The target is a SnoaL-like domain-containing protein.

Target sequence: MIDREALERLDDARLAAWDTHRIDAFVDLLADDFVLRDTTVGAPITTRAGAREYVEAWLTALPDMRIRRTSRLVDDDDGAVAAEVEFTGTHTGPMAVGSTQVPPTGRTVVGRGAYFARVKDGRFVELSIHPDLAGIMTQLDLMP

Starting antibody Fv, numbered sequentially along each chain: VH: QVQLQESGPGLVKPSQTLSLTCSFSGFSLSTSGISVGWIRQPSGKGLEWLAYIAKDDFKRYNPSLKSRLTISKDTSKNQVSLKITSVTAADTAVYFCARARIGIPDYWGQGTLVTVSS VL: DIQMTQSTSSLSASVGDRVTITCRASQRIWNFLAWYQQKPGKAVKLLIYYADKLQSGVPSRFSGSGSGTDYTLTISSLQQEDFATYFCQQLASIPYTFGQGTKLEIK

Predicted structure:
Amino acid sequence: MIDREALERLDDARLAAWDTHRIDAFVDLLADDFVLRDTTVGAPITTRAGAREYVEAWLTALPDMRIRRTSRLVDDDDGAVAAEVEFTGTHTGPMAVGSTQVPPTGRTVVGRGAYFARVKDGRFVELSIHPDLAGIMTQLDLMP
Amino acid sequence: QVQLQESGPGLVKPSQTLSLTCSFSGFSLSTSGISVGWIRQPSGKGLEWLAYIAKDDFKRYNPSLKSRLTISKDTSKNQVSLKITSVTAADTAVYFCARARIGIPDYWGQGTLVTVSS
Amino acid sequence: DIQMTQSTSSLSASVGDRVTITCRASQRIWNFLAWYQQKPGKAVKLLIYYADKLQSGVPSRFSGSGSGTDYTLTISSLQQEDFATYFCQQLASIPYTFGQGTKLEIK
Repeated sequence: MIDREALERLDDARLAAWDTHRIDAFVDLLADDFVLRDTTVGAPITTRAGAREYVEAWLTALPDMRIRRTSRLVDDDDGAVAAEVEFTGTHTGPMAVGSTQVPPTGRTVVGRGAYFARVKDGRFVELSIHPDLAGIMTQLDLMP
Repeated sequence: QVQLQESGPGLVKPSQTLSLTCSFSGFSLSTSGISVGWIRQPSGKGLEWLAYIAKDDFKRYNPSLKSRLTISKDTSKNQVSLKITSVTAADTAVYFCARARIGIPDYWGQGTLVTVSS
Repeated sequence: DIQMTQSTSSLSASVGDRVTITCRASQRIWNFLAWYQQKPGKAVKLLIYYADKLQSGVPSRFSGSGSGTDYTLTISSLQQEDFATYFCQQLASIPYTFGQGTKLEIK
């Protein structure tokens, strides 16, 4: 069990790390035994090097990314957060889609997504990230 | 069955505006991921990308030429046009239009020669 | 601008030869590279996209490879119809620059 305010501060710090492009700050919030899942990535990420590469891939595709939370539900009994986000960026670098990359389109995106996080001993043990990939691909003119 | 054909004036005097038209068939610019662009090749020289246009009027131009270029489309006529203002002898080239799918020029026209001369 | 360099401007080869043509980018292009064939009086033909993907309808004797800044087009057994000029193009950043071309001639 974690104090609600402490849980909220950890989640705020994690999102701020993304918003300010502080990759090391994000990785430092992960527990040694963390699991990070993103529905656009084929396998769970369980290493700090993998988590760094995951953030780098997003920032490579959208080097000017900004992100904010638009809603949050907190379960301090389980140390859990569920939230919605909005992010913006310009697609000026390669973007990974499955096992391939797509070339930069130069288009601007307003993306949406959701995440589920769980904290233990002051660090994130689980992150489940659900970007609205179809919405992103439609805005980039990459949908069939 | 995808086909593109360029048409242009053949000869243009210096300082005038060069106008080119790409007429195409076998696809539509209303399709997601499809664009039509222009590439030129001066005699005995390499290829130079100029511009492209996509279905939502999204456009990209070669930055070195952007102030002189205008690309436009008429989707109902299956046509894309390029204008180049204030031409000089350096604009003498074979001009190609090409379809691109997800940014890849996969079908090209045969090209049309434009000569800038007095 | 990303500079694309094809270090060889012309090659002489015989039917049946294995031919390689190289293309170097001035910075990383993440495999966003295409290879084209140009013959006089004919439309330019796409051969390879994304560095190693064969375009539909292109004979399997054509292949592409490479990563980072160094890319190669290979023709495994040259045919009479393959004598042409070959260009690479990077598609990572505008302007989408081309190499200067490599003319493949009959020996």

All structures and outcomes here come from computational predictions assessed at the binding interface, and none is measured.

What does VL W30I do in CDR-L1, where the tryptophan rests against target P94?

Prediction: The modelled interface deteriorates sharply, and the start remains the working design. The variant cannot be placed reliably on the target, so its contacts are unknown. Aromatic rings stack well on proline, and isoleucine probably cannot replace that flat face.

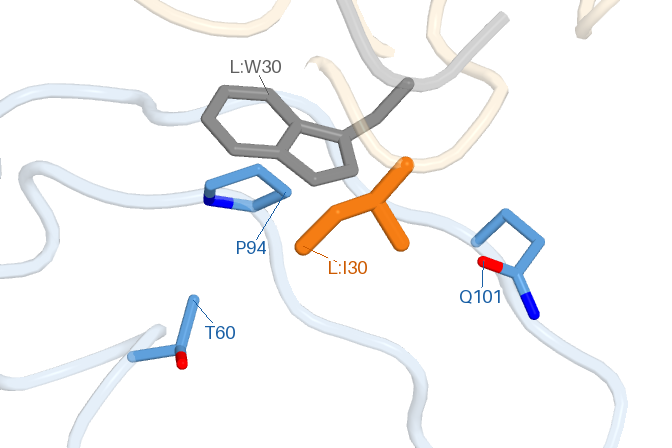
VL W30I near target T60, P94 and Q101, with the old side chain in gray, the new one in orange and target residues in blue. Throughout, dashed lines are the polar contacts of just the one model drawn; the description keeps to bonds found in a majority of the models.

VH I102, in CDR-H3, only grazes target P103 and L142. How does I102R fare?

Prediction: Computed binding goes down, so isoleucine stays. Arginine brushes target L142, M143 and P144 without forming a salt bridge. Its charge is likely a poor match for these nonpolar neighbours.

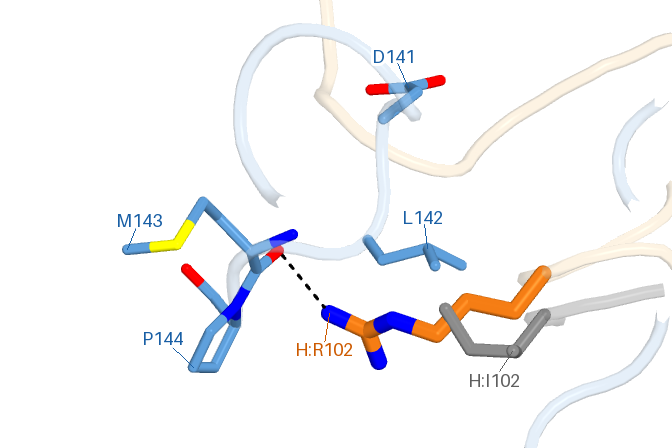
VH I102R beside target D141, L142, M143 and P144.

In CDR-H2, VH K55 forms a salt bridge with target D141. Does K55R make a difference?

Prediction: Predicted affinity increases, and K55R enters the working design. Arginine keeps the salt bridge and also lies against target D141, while VH S32 gains a hydrogen bond to that residue's backbone. The broad guanidinium group may engage the aspartate more fully than lysine's amine does.

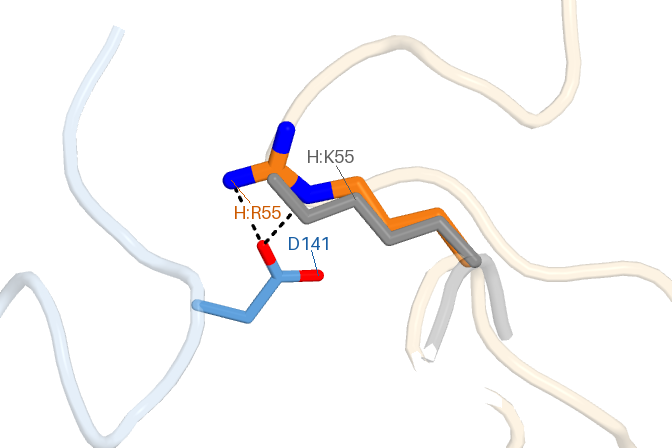
VH K55R with target D141.

What follows from VL Y96I in CDR-L3, where tyrosine makes only glancing contact with target P104?

Prediction: The modelled interface improves, and the substitution is carried forward. Isoleucine itself has no steady target contact, but others shift. VL W30 meets target T60, VH S32 packs against target D141, and VH D56 comes close to the like charge of that aspartate. VH S32, G33 and R60 lose hydrogen bonds. These mixed changes do not readily explain the gain.

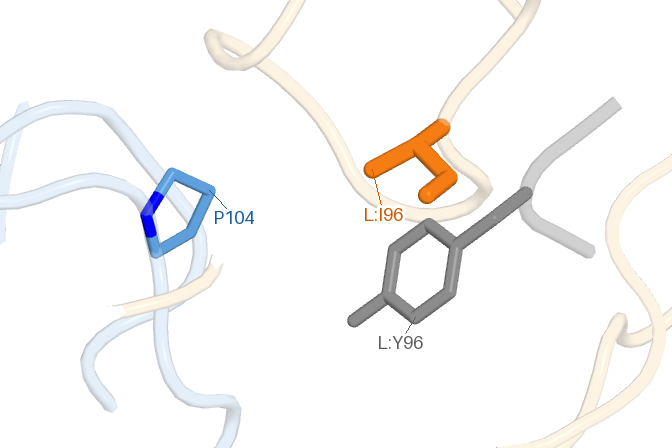
VL Y96I with target P104.

VH F58, in CDR-H2, lies against target G106 and R107. What happens with F58H?

Prediction: The substitution is predicted to be tolerated, with no clear gain, so the working design keeps phenylalanine. Histidine still leans on target R107 and trades the G106 contact for a hydrogen bond to the T105 backbone. The two effects may roughly cancel.

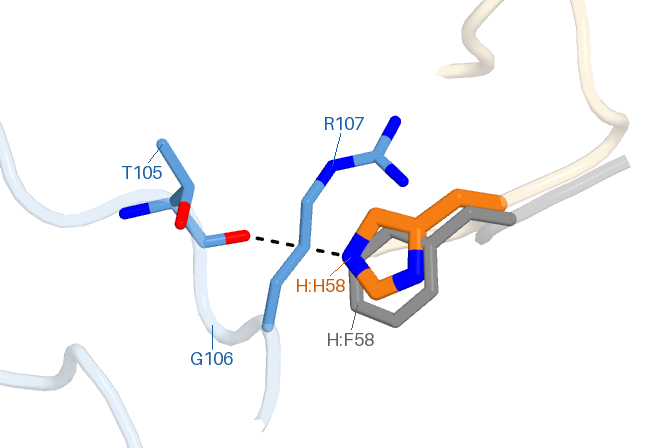
VH F58H beside target T105, G106 and R107.

VH R55 holds target D141 through packing and a salt bridge. What is the effect of R55Y?

Prediction: Computed binding goes down steeply, and arginine is retained. No dependable bound arrangement emerges for this variant. A plausible cause is that tyrosine removes the positive charge facing the aspartate and puts a rigid ring in its place.

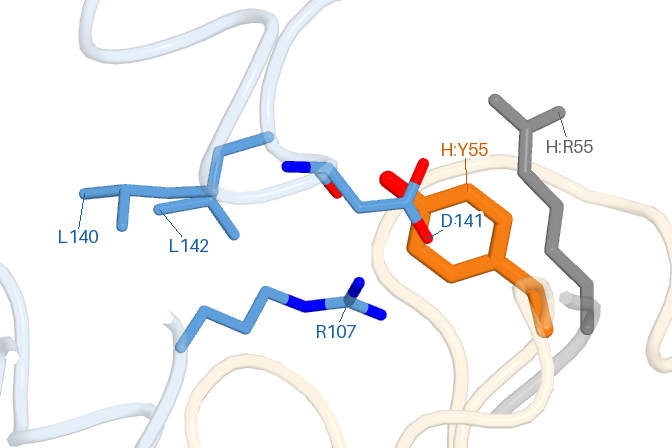
VH R55Y, laid onto the working design's pose, with target R107, L140, D141 and L142.

And VH R55H, which exchanges that same salt-bridging arginine for a compact polar ring?

Prediction: This is predicted to be highly damaging and is set aside. Histidine touches target D141 and hydrogen-bonds to it, but the salt bridge is gone, as is the backbone-to-backbone bond between VH G33 and target D141. Since histidine is mostly uncharged at neutral pH, the result suggests that a hydrogen bond cannot stand in for the charge pair.

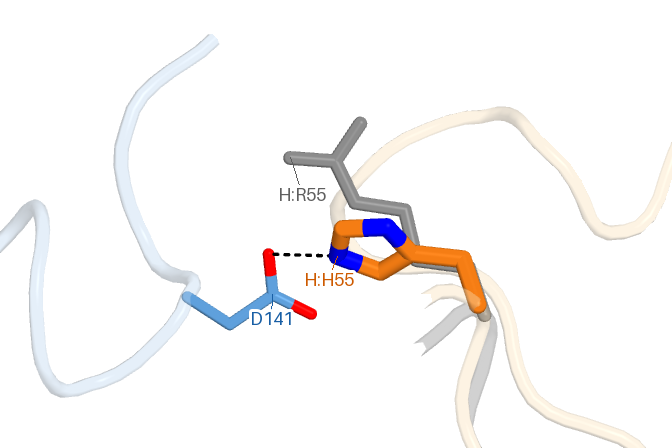
VH R55H with target D141.

How about VH R55L, which puts an aliphatic side chain where arginine meets target D141?

Prediction: Predicted affinity decreases greatly, leaving the working design unchanged. Leucine finds no lasting contact with the target. Packing by VH S32 on target D141 and by VL W30 on target T60 also goes, despite some new contacts elsewhere. Taken together, the variants at VH 55 point to a need for positive charge.

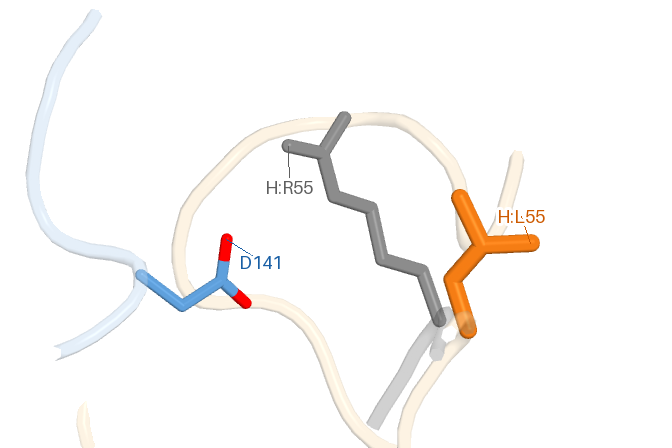
VH R55L with target D141.

In CDR-L1, VL F32 now sits against target P94, A96, Q101, V102 and P103. What does F32N bring?

Prediction: The modelled interface deteriorates severely, so the variant is dropped. Asparagine keeps target P94 and hydrogen-bonds to Q101, but loses the rest of the packing. VH Y52 also gains a hydrogen bond to the target T105 backbone. These polar gains apparently cannot repay the loss of nonpolar cover over a proline-rich patch.

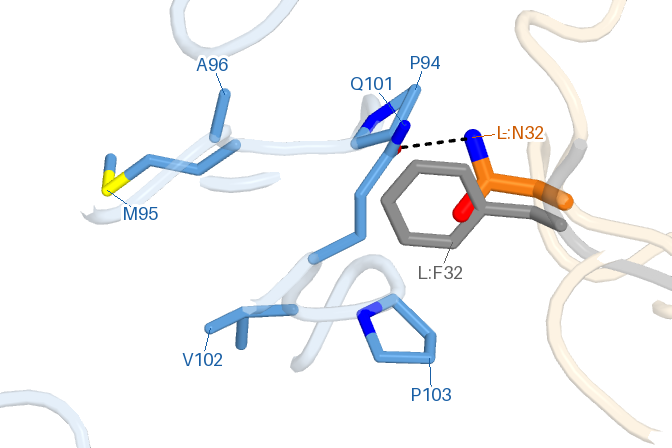
VL F32N among target P94, M95, A96, Q101, V102 and P103.

VH G33, in CDR-H1, shares a backbone-to-backbone hydrogen bond with target D141. What comes of G33Y?

Prediction: Computed binding holds about level, and glycine stays. The backbone bond survives and tyrosine reaches target L142, but VH I102 loses its packing on that leucine, and VL F32 loses target A96. The ring seems to redistribute contact without adding much overall.

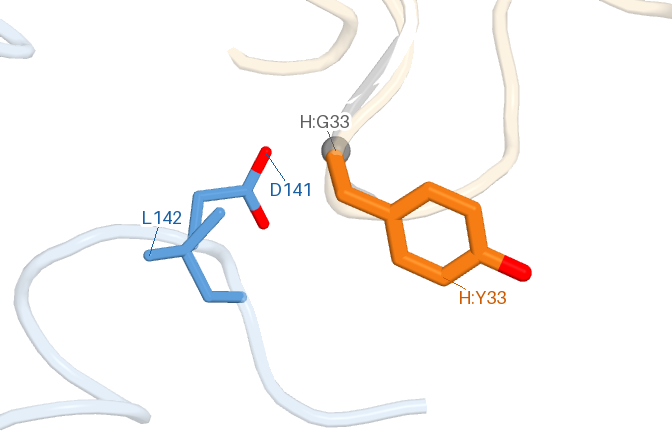
VH G33Y beside target D141 and L142.

What if VL F32L replaces the ring that spans target P94, A96 and Q101 to P103?

Prediction: The substitution is predicted to be advantageous and joins the working design. Leucine nestles against target P94, Q101 and P103. VL W30 picks up contact with target Q101, while VL Y50 loses its packing and hydrogen bond there. Leucine perhaps fits better because it still covers both prolines while leaving its neighbours room to settle.

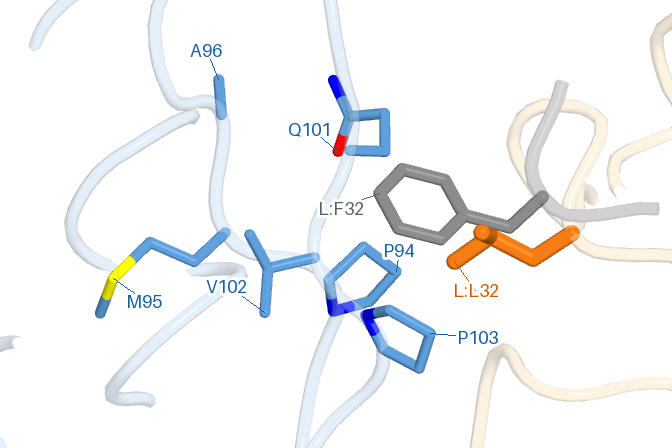
VL F32L among target P94, M95, A96, Q101, V102 and P103.

VH R60, in CDR-H2, now rests on target G106, and VL I96 has no stable target partner. How do VH R60L and VL I96F perform together?

Prediction: Computed binding goes up, and both are adopted. VH L60 merely skims target T105 and G106, while VL F96 packs against target P104. The ring-on-proline contact may help, as may removing a positive charge near target R107. Neither substitution is tried alone, so the credit cannot be assigned.

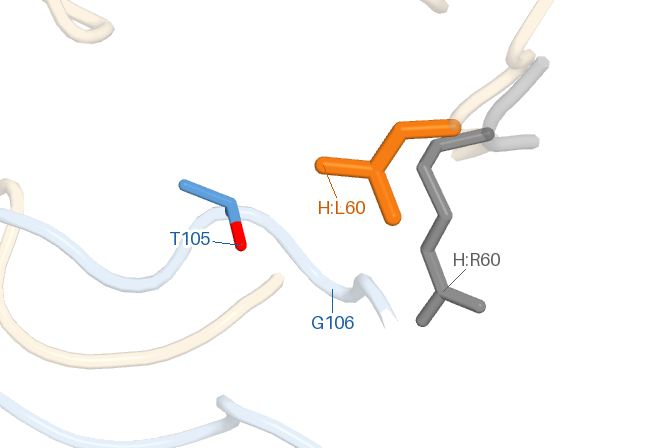
VH R60L beside target T105 and G106.

VL W30 now contacts target T60, P94 and Q101. Where does W30Y lead?

Prediction: Predicted affinity is essentially unchanged, and tryptophan remains. Tyrosine reaches the same target residues. Set beside the isoleucine variant, this suggests that an aromatic face matters more here than the particular ring.

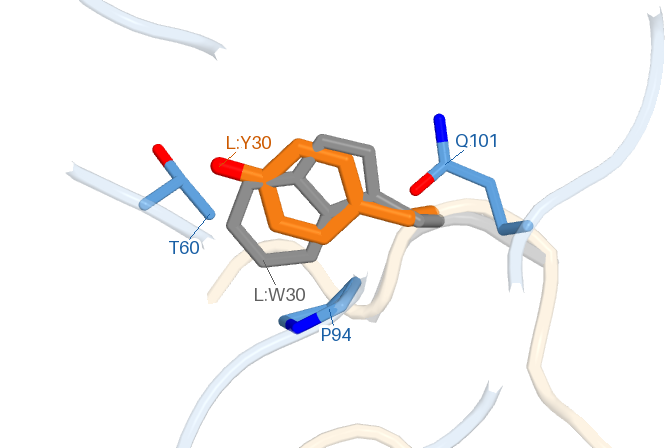
VL W30Y near target T60, P94 and Q101.

VL L32 lies against target P94, Q101 and P103. What does L32N do?

Prediction: It is predicted to be harmful, so leucine is kept. Asparagine retains only target P94, and VL W30 loses target Q101, although VH S32, VH I102 and VL Y50 gain contacts. As before, a small polar side chain probably covers this patch too poorly.

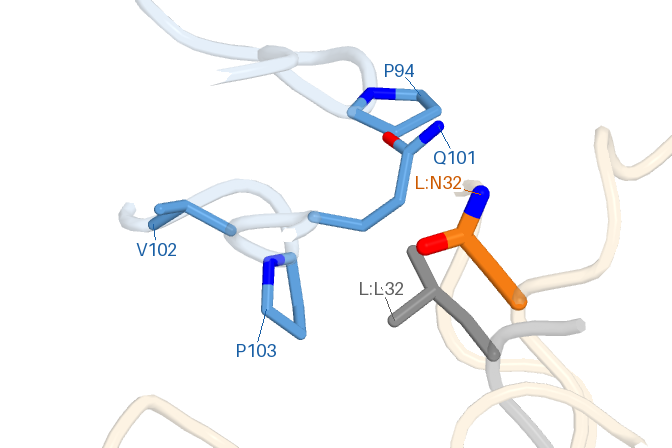
VL L32N among target P94, Q101, V102 and P103.

The best design of the series carries VH K55R and R60L with VL F32L and Y96F. Its modelled interface improves greatly over the start and is predicted with confidence.

Final sequence: VH: QVQLQESGPGLVKPSQTLSLTCSFSGFSLSTSGISVGWIRQPSGKGLEWLAYIARDDFKLYNPSLKSRLTISKDTSKNQVSLKITSVTAADTAVYFCARARIGIPDYWGQGTLVTVSS VL: DIQMTQSTSSLSASVGDRVTITCRASQRIWNLLAWYQQKPGKAVKLLIYYADKLQSGVPSRFSGSGSGTDYTLTISSLQQEDFATYFCQQLASIPFTFGQGTKLEIK

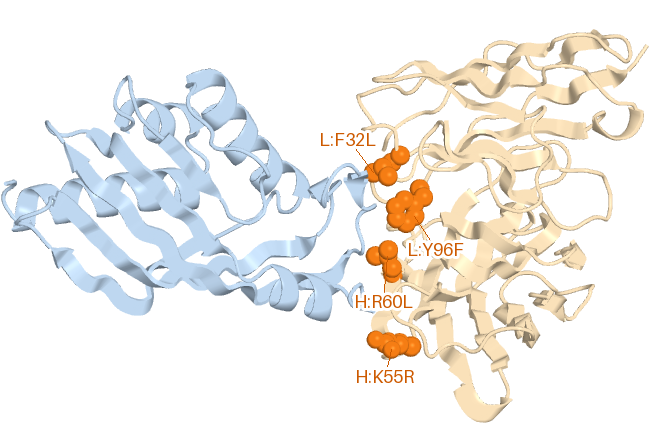
The whole final complex, with the target in pale blue, the binder in pale orange and side chains that differ from the start as orange spheres.

What, then, does this target want from a binder? Around target D141, the predictions favor a positive side chain at VH 55, with arginine ahead of lysine, alongside a backbone hydrogen bond from VH 33. Target R107 pairs with VH D56 and meets a ring at VH 58, where phenylalanine and histidine do about equally well.

Along the target's prolines, the predictions favor nonpolar packing: tryptophan or tyrosine at VL 30 against P94, and leucine at VL 32 across P94 and P103. VL L91 adds contact with target P103, and VL I94 and F96 with target P104, though the phenylalanine is supported only in combination with VH L60. Isoleucine at VH 102 suits target L142. The choices to avoid, because predicted affinity decreases with each, are uncharged residues at VH 55, isoleucine at VL 30, asparagine at VL 32 and arginine at VH 102.